The target was the lysozyme inhibitor LprI N-terminal domain-containing protein from Methylobacteriaceae.

Target sequence: MQTNRLAETEAVLARTDQAWRSEMTRLYGPDGVLRFGYSQEGRGADGTPVRRAYEARRHAVALWRHERRVEA

Starting nanobody, numbered sequentially along the chain: EVQLVESGGGLVQPGGSLRLSCAASGFFLDDFDTSWVRQAPGKGLEWIGRISDSGSTSYNPSLKSLVTISRDNSKNTLYLQMNSLRAEDTATYYCATEGVGSGAEVLDYWGQGTTVTVSS

Backbone model:
């Protein structure tokens, strides 16, 4: 079995994005991401579950962007 | 859905200043590098500058003294400040999220543009 670094980062990004979306839905309801997601509310306050999910997702995006550039 | 909407364009006198805005929705603006690009009537695209995901800026050397790019993450909005405007700055101004290089670029998102006309 062969490991693909890009595919690994895509999987982590998908997982962290879903976790962040779940926190936004829990806090703001089914339309939370649509209505509030990409401004301060989606970045979350320090020490909150939204902030931790946002930071995990942001890290996953950074790793995914890095692997895309390396495979260019 | 992903959207970039530019605003703030209009008619301005030579020597004047203008600040353009680019509001992003559907994604975090500071997840990516984002650029301002312009297209004068009948001309090709001209890159103005870029702000990185971490906030570092870089500029087209020919425009560096006239423009400043900034970003407000709490509003998910990018700005372009332009000073000392001249007739040749007449163009449609776009913000765009730069794709990553692999030969198979991921989606580039562009706004519809906002038109700046520099005329007396």
């Amino acid at each position: 079995m062969q490991t693909n670094r890009l595919a690994e980062t895509e999987a982590v990004l998908a997982r962290t994005d879903q976790a962040w979306r779940s926190e936004m839905t829990r806090l703001y309801g089914p339309d939370g991401v649509l209505r509030f997601g990409y401004s301060q509310e989606g970045r979350g306050a320090d020490g909150t579950p939204v902030r931790r999910a946002y930071e995990a997702r942001r890290h996953a995006v950074a790793l995914w962007r890095h692997e895309r550039r390396v495979e260019a | 859905e992903v959207q970039l909407v530019e605003s703030g364009g209009g008619l301005v006198q030579p020597g004047g200043s203008l600040r353009l805005s680019c509001a992003a929705s559907g994604f975090f603006l500071d997840d990516f590098d984002t650029s301002w690009v312009r297209q004068a009537p009948g001309k090709g695209l001209e890159w103005i500058g870029r702000i990185s995901d971490s906030g570092s800026t870089s500029y087209n050397p020919s425009l560096k003294s006239l423009v400043t790019i900034s970003r407000d993450n709490s509003k998910n909005t990018l700005y372009l400040q332009m000073n000392s405007l001249r007739a040749e700055d007449t163009a449609t101004y776009y913000c765009a999220t730069e794709g990553v290089g692999s030969g198979a670029e991921v989606l580039d998102y562009w706004g519809q543009g906002t038109t700046v006309t520099v005329s007396s």

All structures and outcomes here were predicted rather than measured, and real binding may differ.

The first design, G26R with D31W, brought a large loss in predicted affinity. The binder's Asp31, in CDR1, had formed salt bridges with target Arg57 and Arg58, while Gly26 only grazed target Tyr38. The variant could not be placed reliably. Losing the carboxylate seemed the likelier cause, though the mutations were not separated, and the starting nanobody remained the baseline.

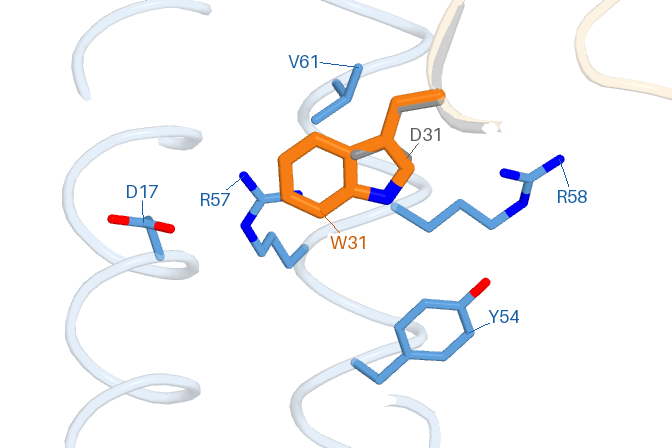
D31W laid onto the earlier pose, with the old side chain gray, the new one orange, and target residues including Arg57 and Arg58 blue. In every panel, a dashed line is a polar contact in that particular model; only those that persist from model to model count as bonds in the text.

F32W and D53W, placed in the baseline, shifted predicted binding unfavorably. The binder's Phe32 had rested against target Trp64 and Arg65, but Trp32 reached only Trp64. In CDR2, Trp53 replaced a salt bridge to Arg65 with packing, and the binder's Asp33 lost its bridge too, probably leaving that arginine's charge poorly compensated.

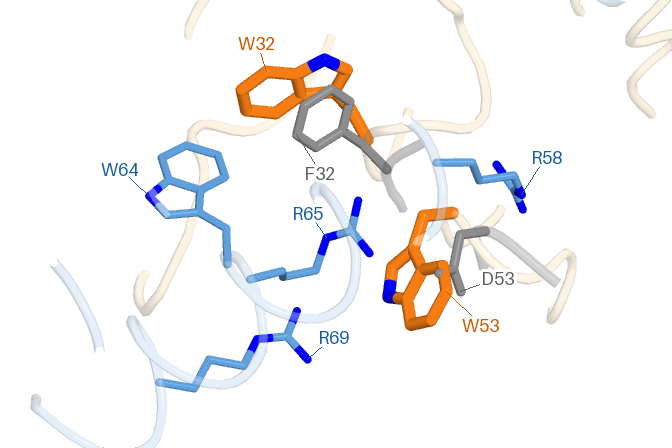
F32W and D53W beside target Arg58, Trp64, Arg65 and Arg69.

Under F32Y and D108E, the modelled interaction was essentially unaffected, and the baseline stayed. Tyr32 kept an aromatic ring against target Arg65, though without the Trp64 contact. Binder position 108, in CDR3, made no lasting contact with either acid.

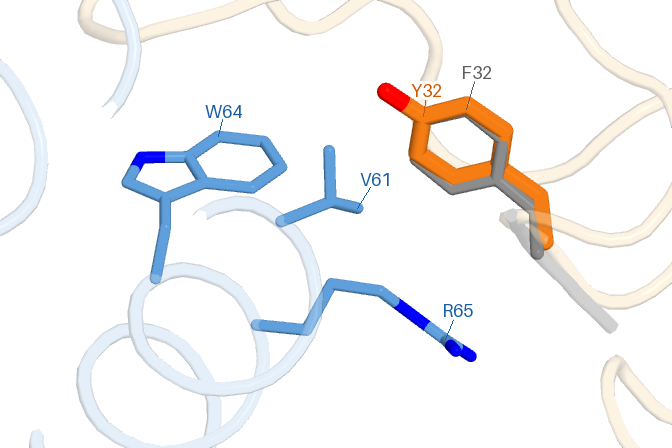
F32Y beside target Val61, Trp64 and Arg65.

For F28L with F32P, the computed strength of binding shrank sharply. Phe28, in CDR1, had nestled among target Trp20, Tyr38, Gly42, Arg43, Tyr54 and Arg57. No dependable pose emerged. Leucine may have underfilled that pocket, or proline may have distorted the loop.

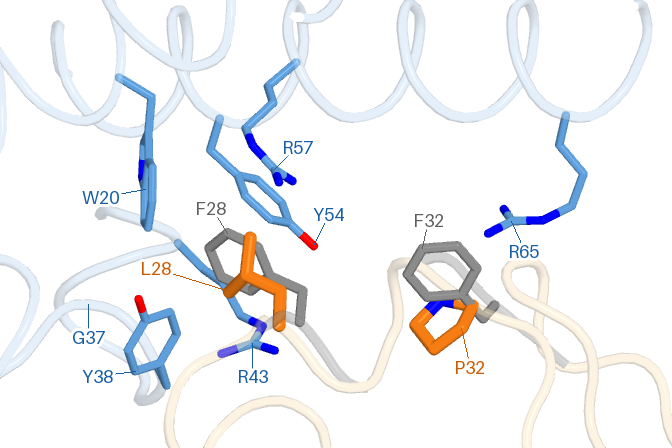
F28L and F32P with target Trp20, Tyr38, Tyr54 and Arg65.

Combining F28W, D33T and S54Q gave a large loss in expected affinity, with no trustworthy placement. Tryptophan was possibly too bulky for Phe28's pocket, but threonine also removed the charge that paired Asp33 with target Arg65 and Arg69. The binder's Ser54 had only brushed target Arg58.

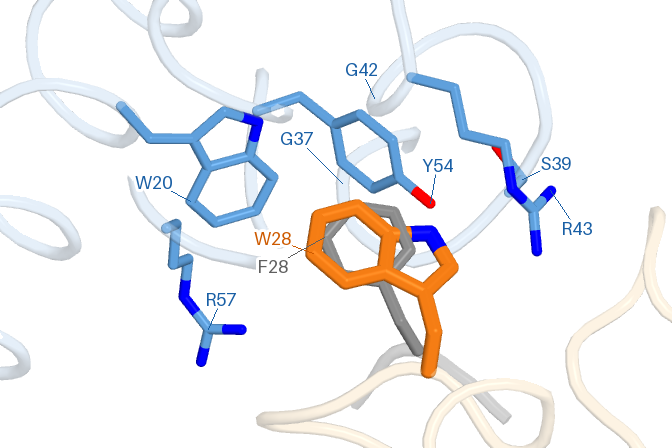
F28W among target Trp20, Arg43, Tyr54 and Arg57.

Introducing D31A and D53T shifted predicted binding strongly for the worse and left the pose uncertain. Between them, these binder aspartates had paired with target Arg57, Arg58 and Arg65. Neither replacement was bulky, which pointed toward lost charge rather than crowding.

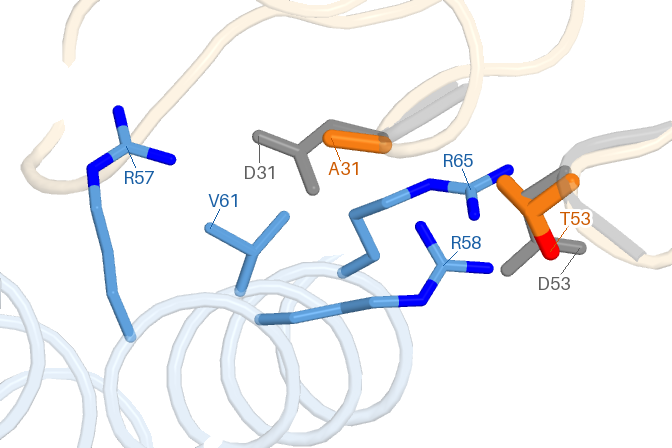
D31A and D53T laid onto the earlier pose, near target Arg57, Arg58 and Arg65.

With D30N and F32W, the modelled interaction was heavily disfavoured. Asp30, in CDR1, had bridged target Arg43 and Arg58 and hydrogen-bonded to Tyr54. Asparagine offered a similar shape without the charge, and no reliable complex appeared. The earlier design containing F32W had suffered less, suggesting, without proving, that this charge mattered.

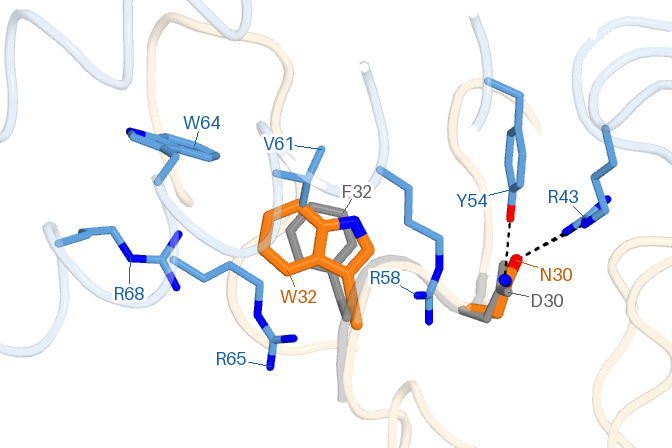
D30N and F32W with target Arg43, Tyr54, Arg58 and Trp64.

For F32L with V100A, predicted binding strength shrank. Leu32 held on to target Arg65 but lost Trp64, and Ala100, in CDR3, gave up valine's contact with target Arg68. Both smaller side chains apparently covered less of the target's helix.

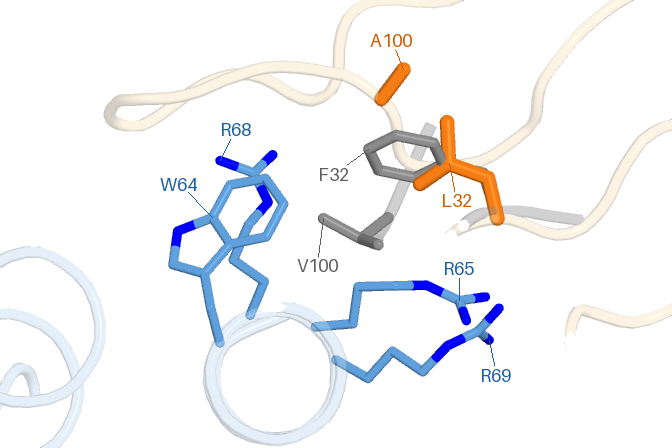
F32L and V100A near target Trp64, Arg65 and Arg68.

F27L, V100F and A104V together produced a gain in predicted affinity and became the baseline. Where Val100 had leaned on target Arg68, Phe100 lay against Leu13, Val61 and Trp64, a hydrophobic patch well suited to a ring. Val104 reached target Arg68, Arg69 and Ala72, where alanine had made no stable contact. The binder's Gly101 and Ser102 gained backbone hydrogen bonds to Arg68, although Phe32 slipped off Trp64. Binder position 27 still only skimmed target Tyr38, so the CDR3 mutations seemed the likelier contributors.

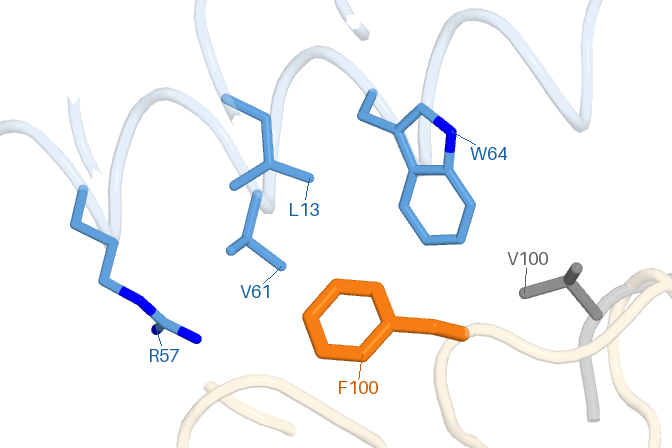
V100F with the old binder laid onto the new pose, beside target Leu13, Val61 and Trp64.

S102P and E105N, added to that baseline, shifted computed binding favorably and were carried forward. Pro102 kept the backbone hydrogen bond to target Arg68, while Asn105 traded glutamate's salt bridge with target Arg69 for a hydrogen bond. These contacts did not explain the gain, though proline may have stiffened CDR3 in a useful shape.

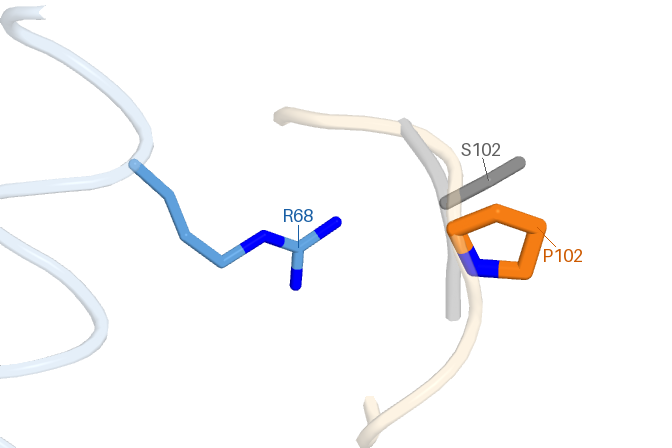
S102P beside target Arg68.

Under F28G and G103R, the predicted interaction was strongly disfavoured, and the binder found no convincing position. Glycine left nothing to fill Phe28's pocket. The binder's Gly103 had made a backbone hydrogen bond to target Arg68, so arginine there may also have brought crowding and repulsion.

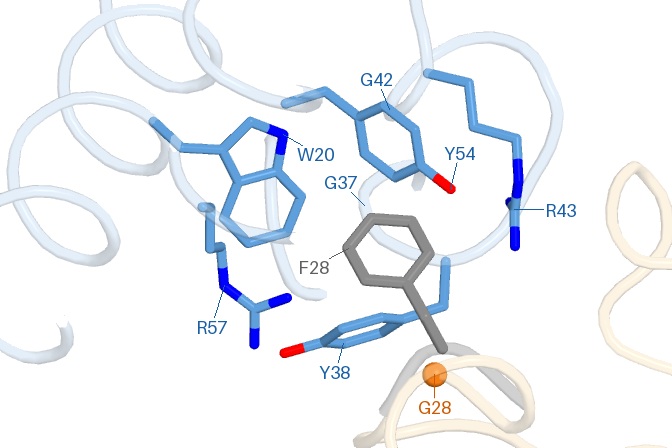
F28G among target Trp20, Tyr38, Tyr54 and Arg57.

For L27F, F28T and F100I, expected binding strength fell steeply, without a reliable pose. L27F merely restored the original residue at the edge of target Tyr38. The other two removed the binder's rings from the Trp20 pocket and the Leu13 patch, more plausibly causing the damage.

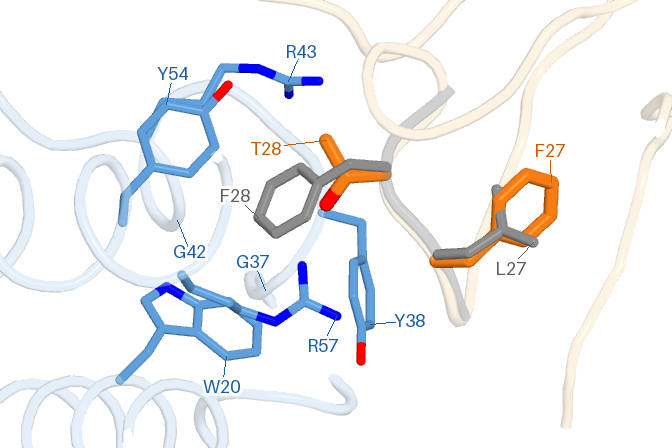
F28T and L27F laid onto the earlier pose, near target Trp20, Tyr38 and Tyr54.

V106S with D108R yielded a gain in predicted affinity and became the next baseline. Neither CDR3 position had been in steady contact with the target. Ser106 stayed clear, and Arg108 sat near the like charge of target Arg68, so their own contacts offered no explanation. The benefit may have been indirect: the binder's Glu98 moved its salt bridge from target Arg69 to Arg68 and packed there, and Phe32 regained target Trp64. Meanwhile, the binder's Pro102 and Val104 lost their Arg68 contacts.

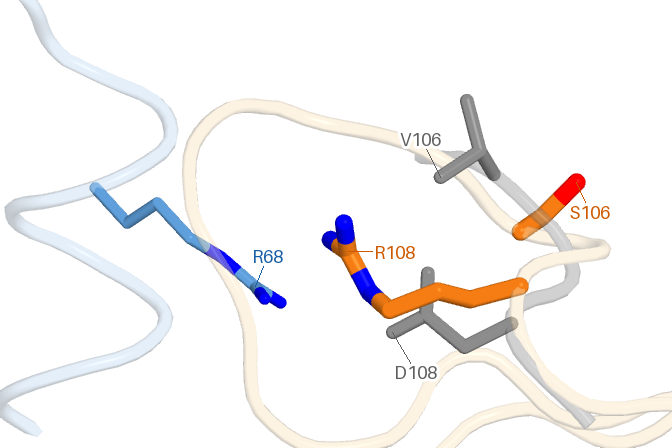
D108R and V106S with target Arg68.

Placing D30W, G99Q and G103Y in the baseline moved modelled binding far in the unfavorable direction, leaving the complex unresolved. Tryptophan could not replace Asp30's salt bridges to target Arg43 and Arg58. Both binder glycines had made backbone hydrogen bonds to target Arg68, and larger residues may have disturbed that close approach.

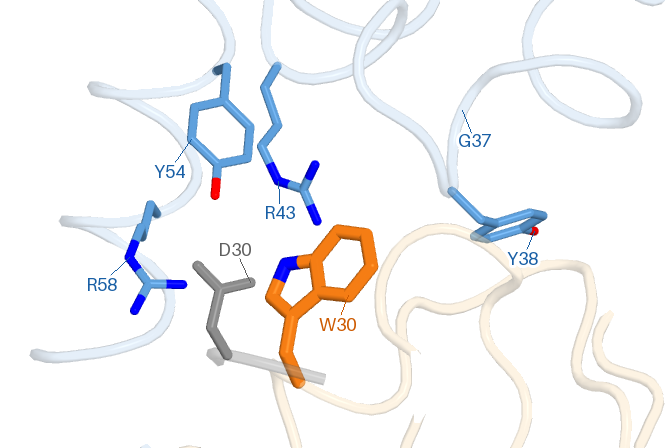
D30W beside target Arg43, Tyr54 and Arg58.

With L27Y and E98R, the computed interaction was greatly disfavoured. Tyr27, like leucine, hardly met target Tyr38. Glu98, however, had paired with target Arg65 and Arg68, and Arg98 instead put a positive charge beside Arg68. The binder's Phe32, Asp33 and Val104 also lost contacts with target Val61, Arg65 and Arg69, respectively. Unlike D108R, this reversal destroyed existing salt bridges, which probably made the difference.

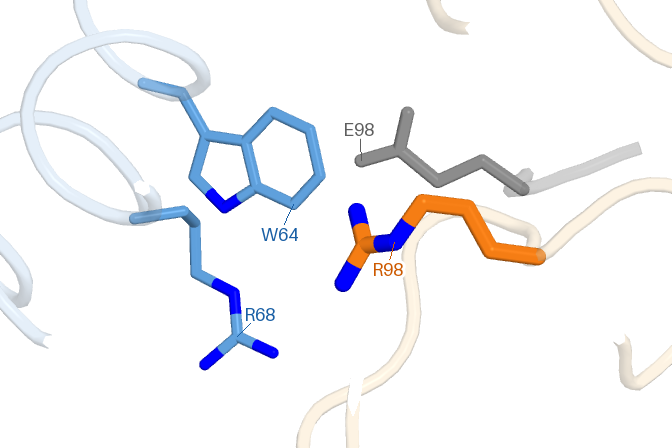
E98R with the old binder laid onto the new pose, beside target Trp64 and Arg68.

For D30Q, D31I and R108Y, the predicted strength of binding dropped sharply, and no pose could be trusted. Tyrosine removed the like charge near target Arg68, but any relief was presumably outweighed by losing both CDR1 carboxylates that engaged target Arg43, Arg57 and Arg58.

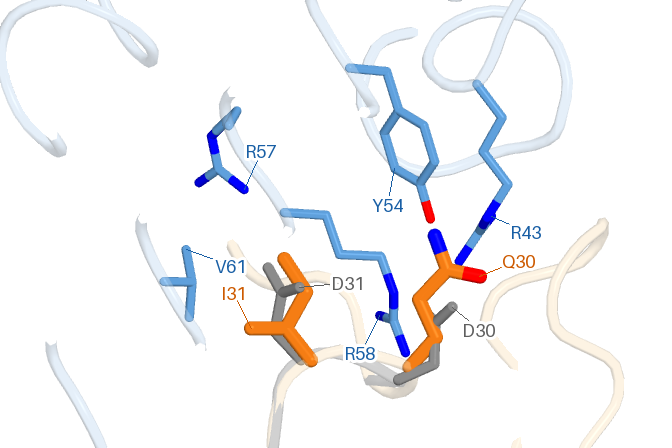
D31I and D30Q laid onto the earlier pose, near target Arg43, Arg57 and Arg58.

F28S, F32Q and G101M led to a large loss in predicted affinity, again with no dependable placement. Polar side chains replaced the ring in the target's Trp20 pocket and the ring against its Val61, Trp64 and Arg65, probably sacrificing packing. Methionine may also have upset Gly101's backbone hydrogen bond to target Arg68.

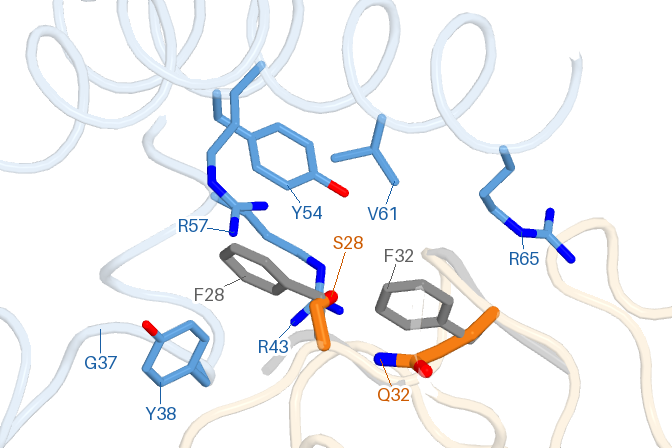
F28S and F32Q laid onto the earlier pose, near target Tyr38, Tyr54, Val61 and Arg65.

The best design overall carried F27L, V100F, S102P, A104V, E105N, V106S and D108R. It was predicted to bind far better than the starting nanobody, with a confidently modelled interface.

Final sequence: EVQLVESGGGLVQPGGSLRLSCAASGLFLDDFDTSWVRQAPGKGLEWIGRISDSGSTSYNPSLKSLVTISRDNSKNTLYLQMNSLRAEDTATYYCATEGFGPGVNSLRYWGQGTTVTVSS

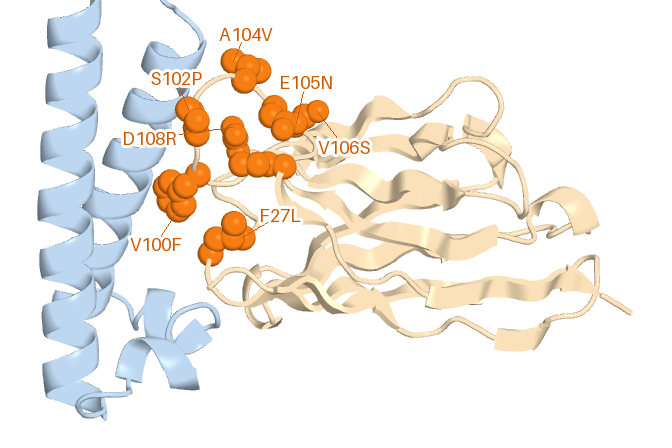
The whole final complex, with the target pale blue, the binder pale orange, and side chains that differ from the start as orange spheres.

So what did this target want? The predictions favored a binder that met its arginines with acids and its hydrophobic surfaces with rings. On the binder, that meant carboxylates at Asp30, Asp31, Asp33, Asp53 and Glu98, phenylalanine at 28, and phenylalanine or tyrosine at 32. In CDR3, they favored Phe100 on the target's Leu13, Val61 and Trp64, Val104 against its Arg69, and glycines at 99, 101 and 103 making backbone hydrogen bonds to its Arg68.

They disfavoured designs that neutralized or reversed those acids, made Phe28 larger or smaller, or added bulk at those glycines. Because the mutations always came in groups, each single preference remained an inference. Still, every predicted gain came from a design that altered CDR3 while keeping the acidic and aromatic core of CDR1 intact.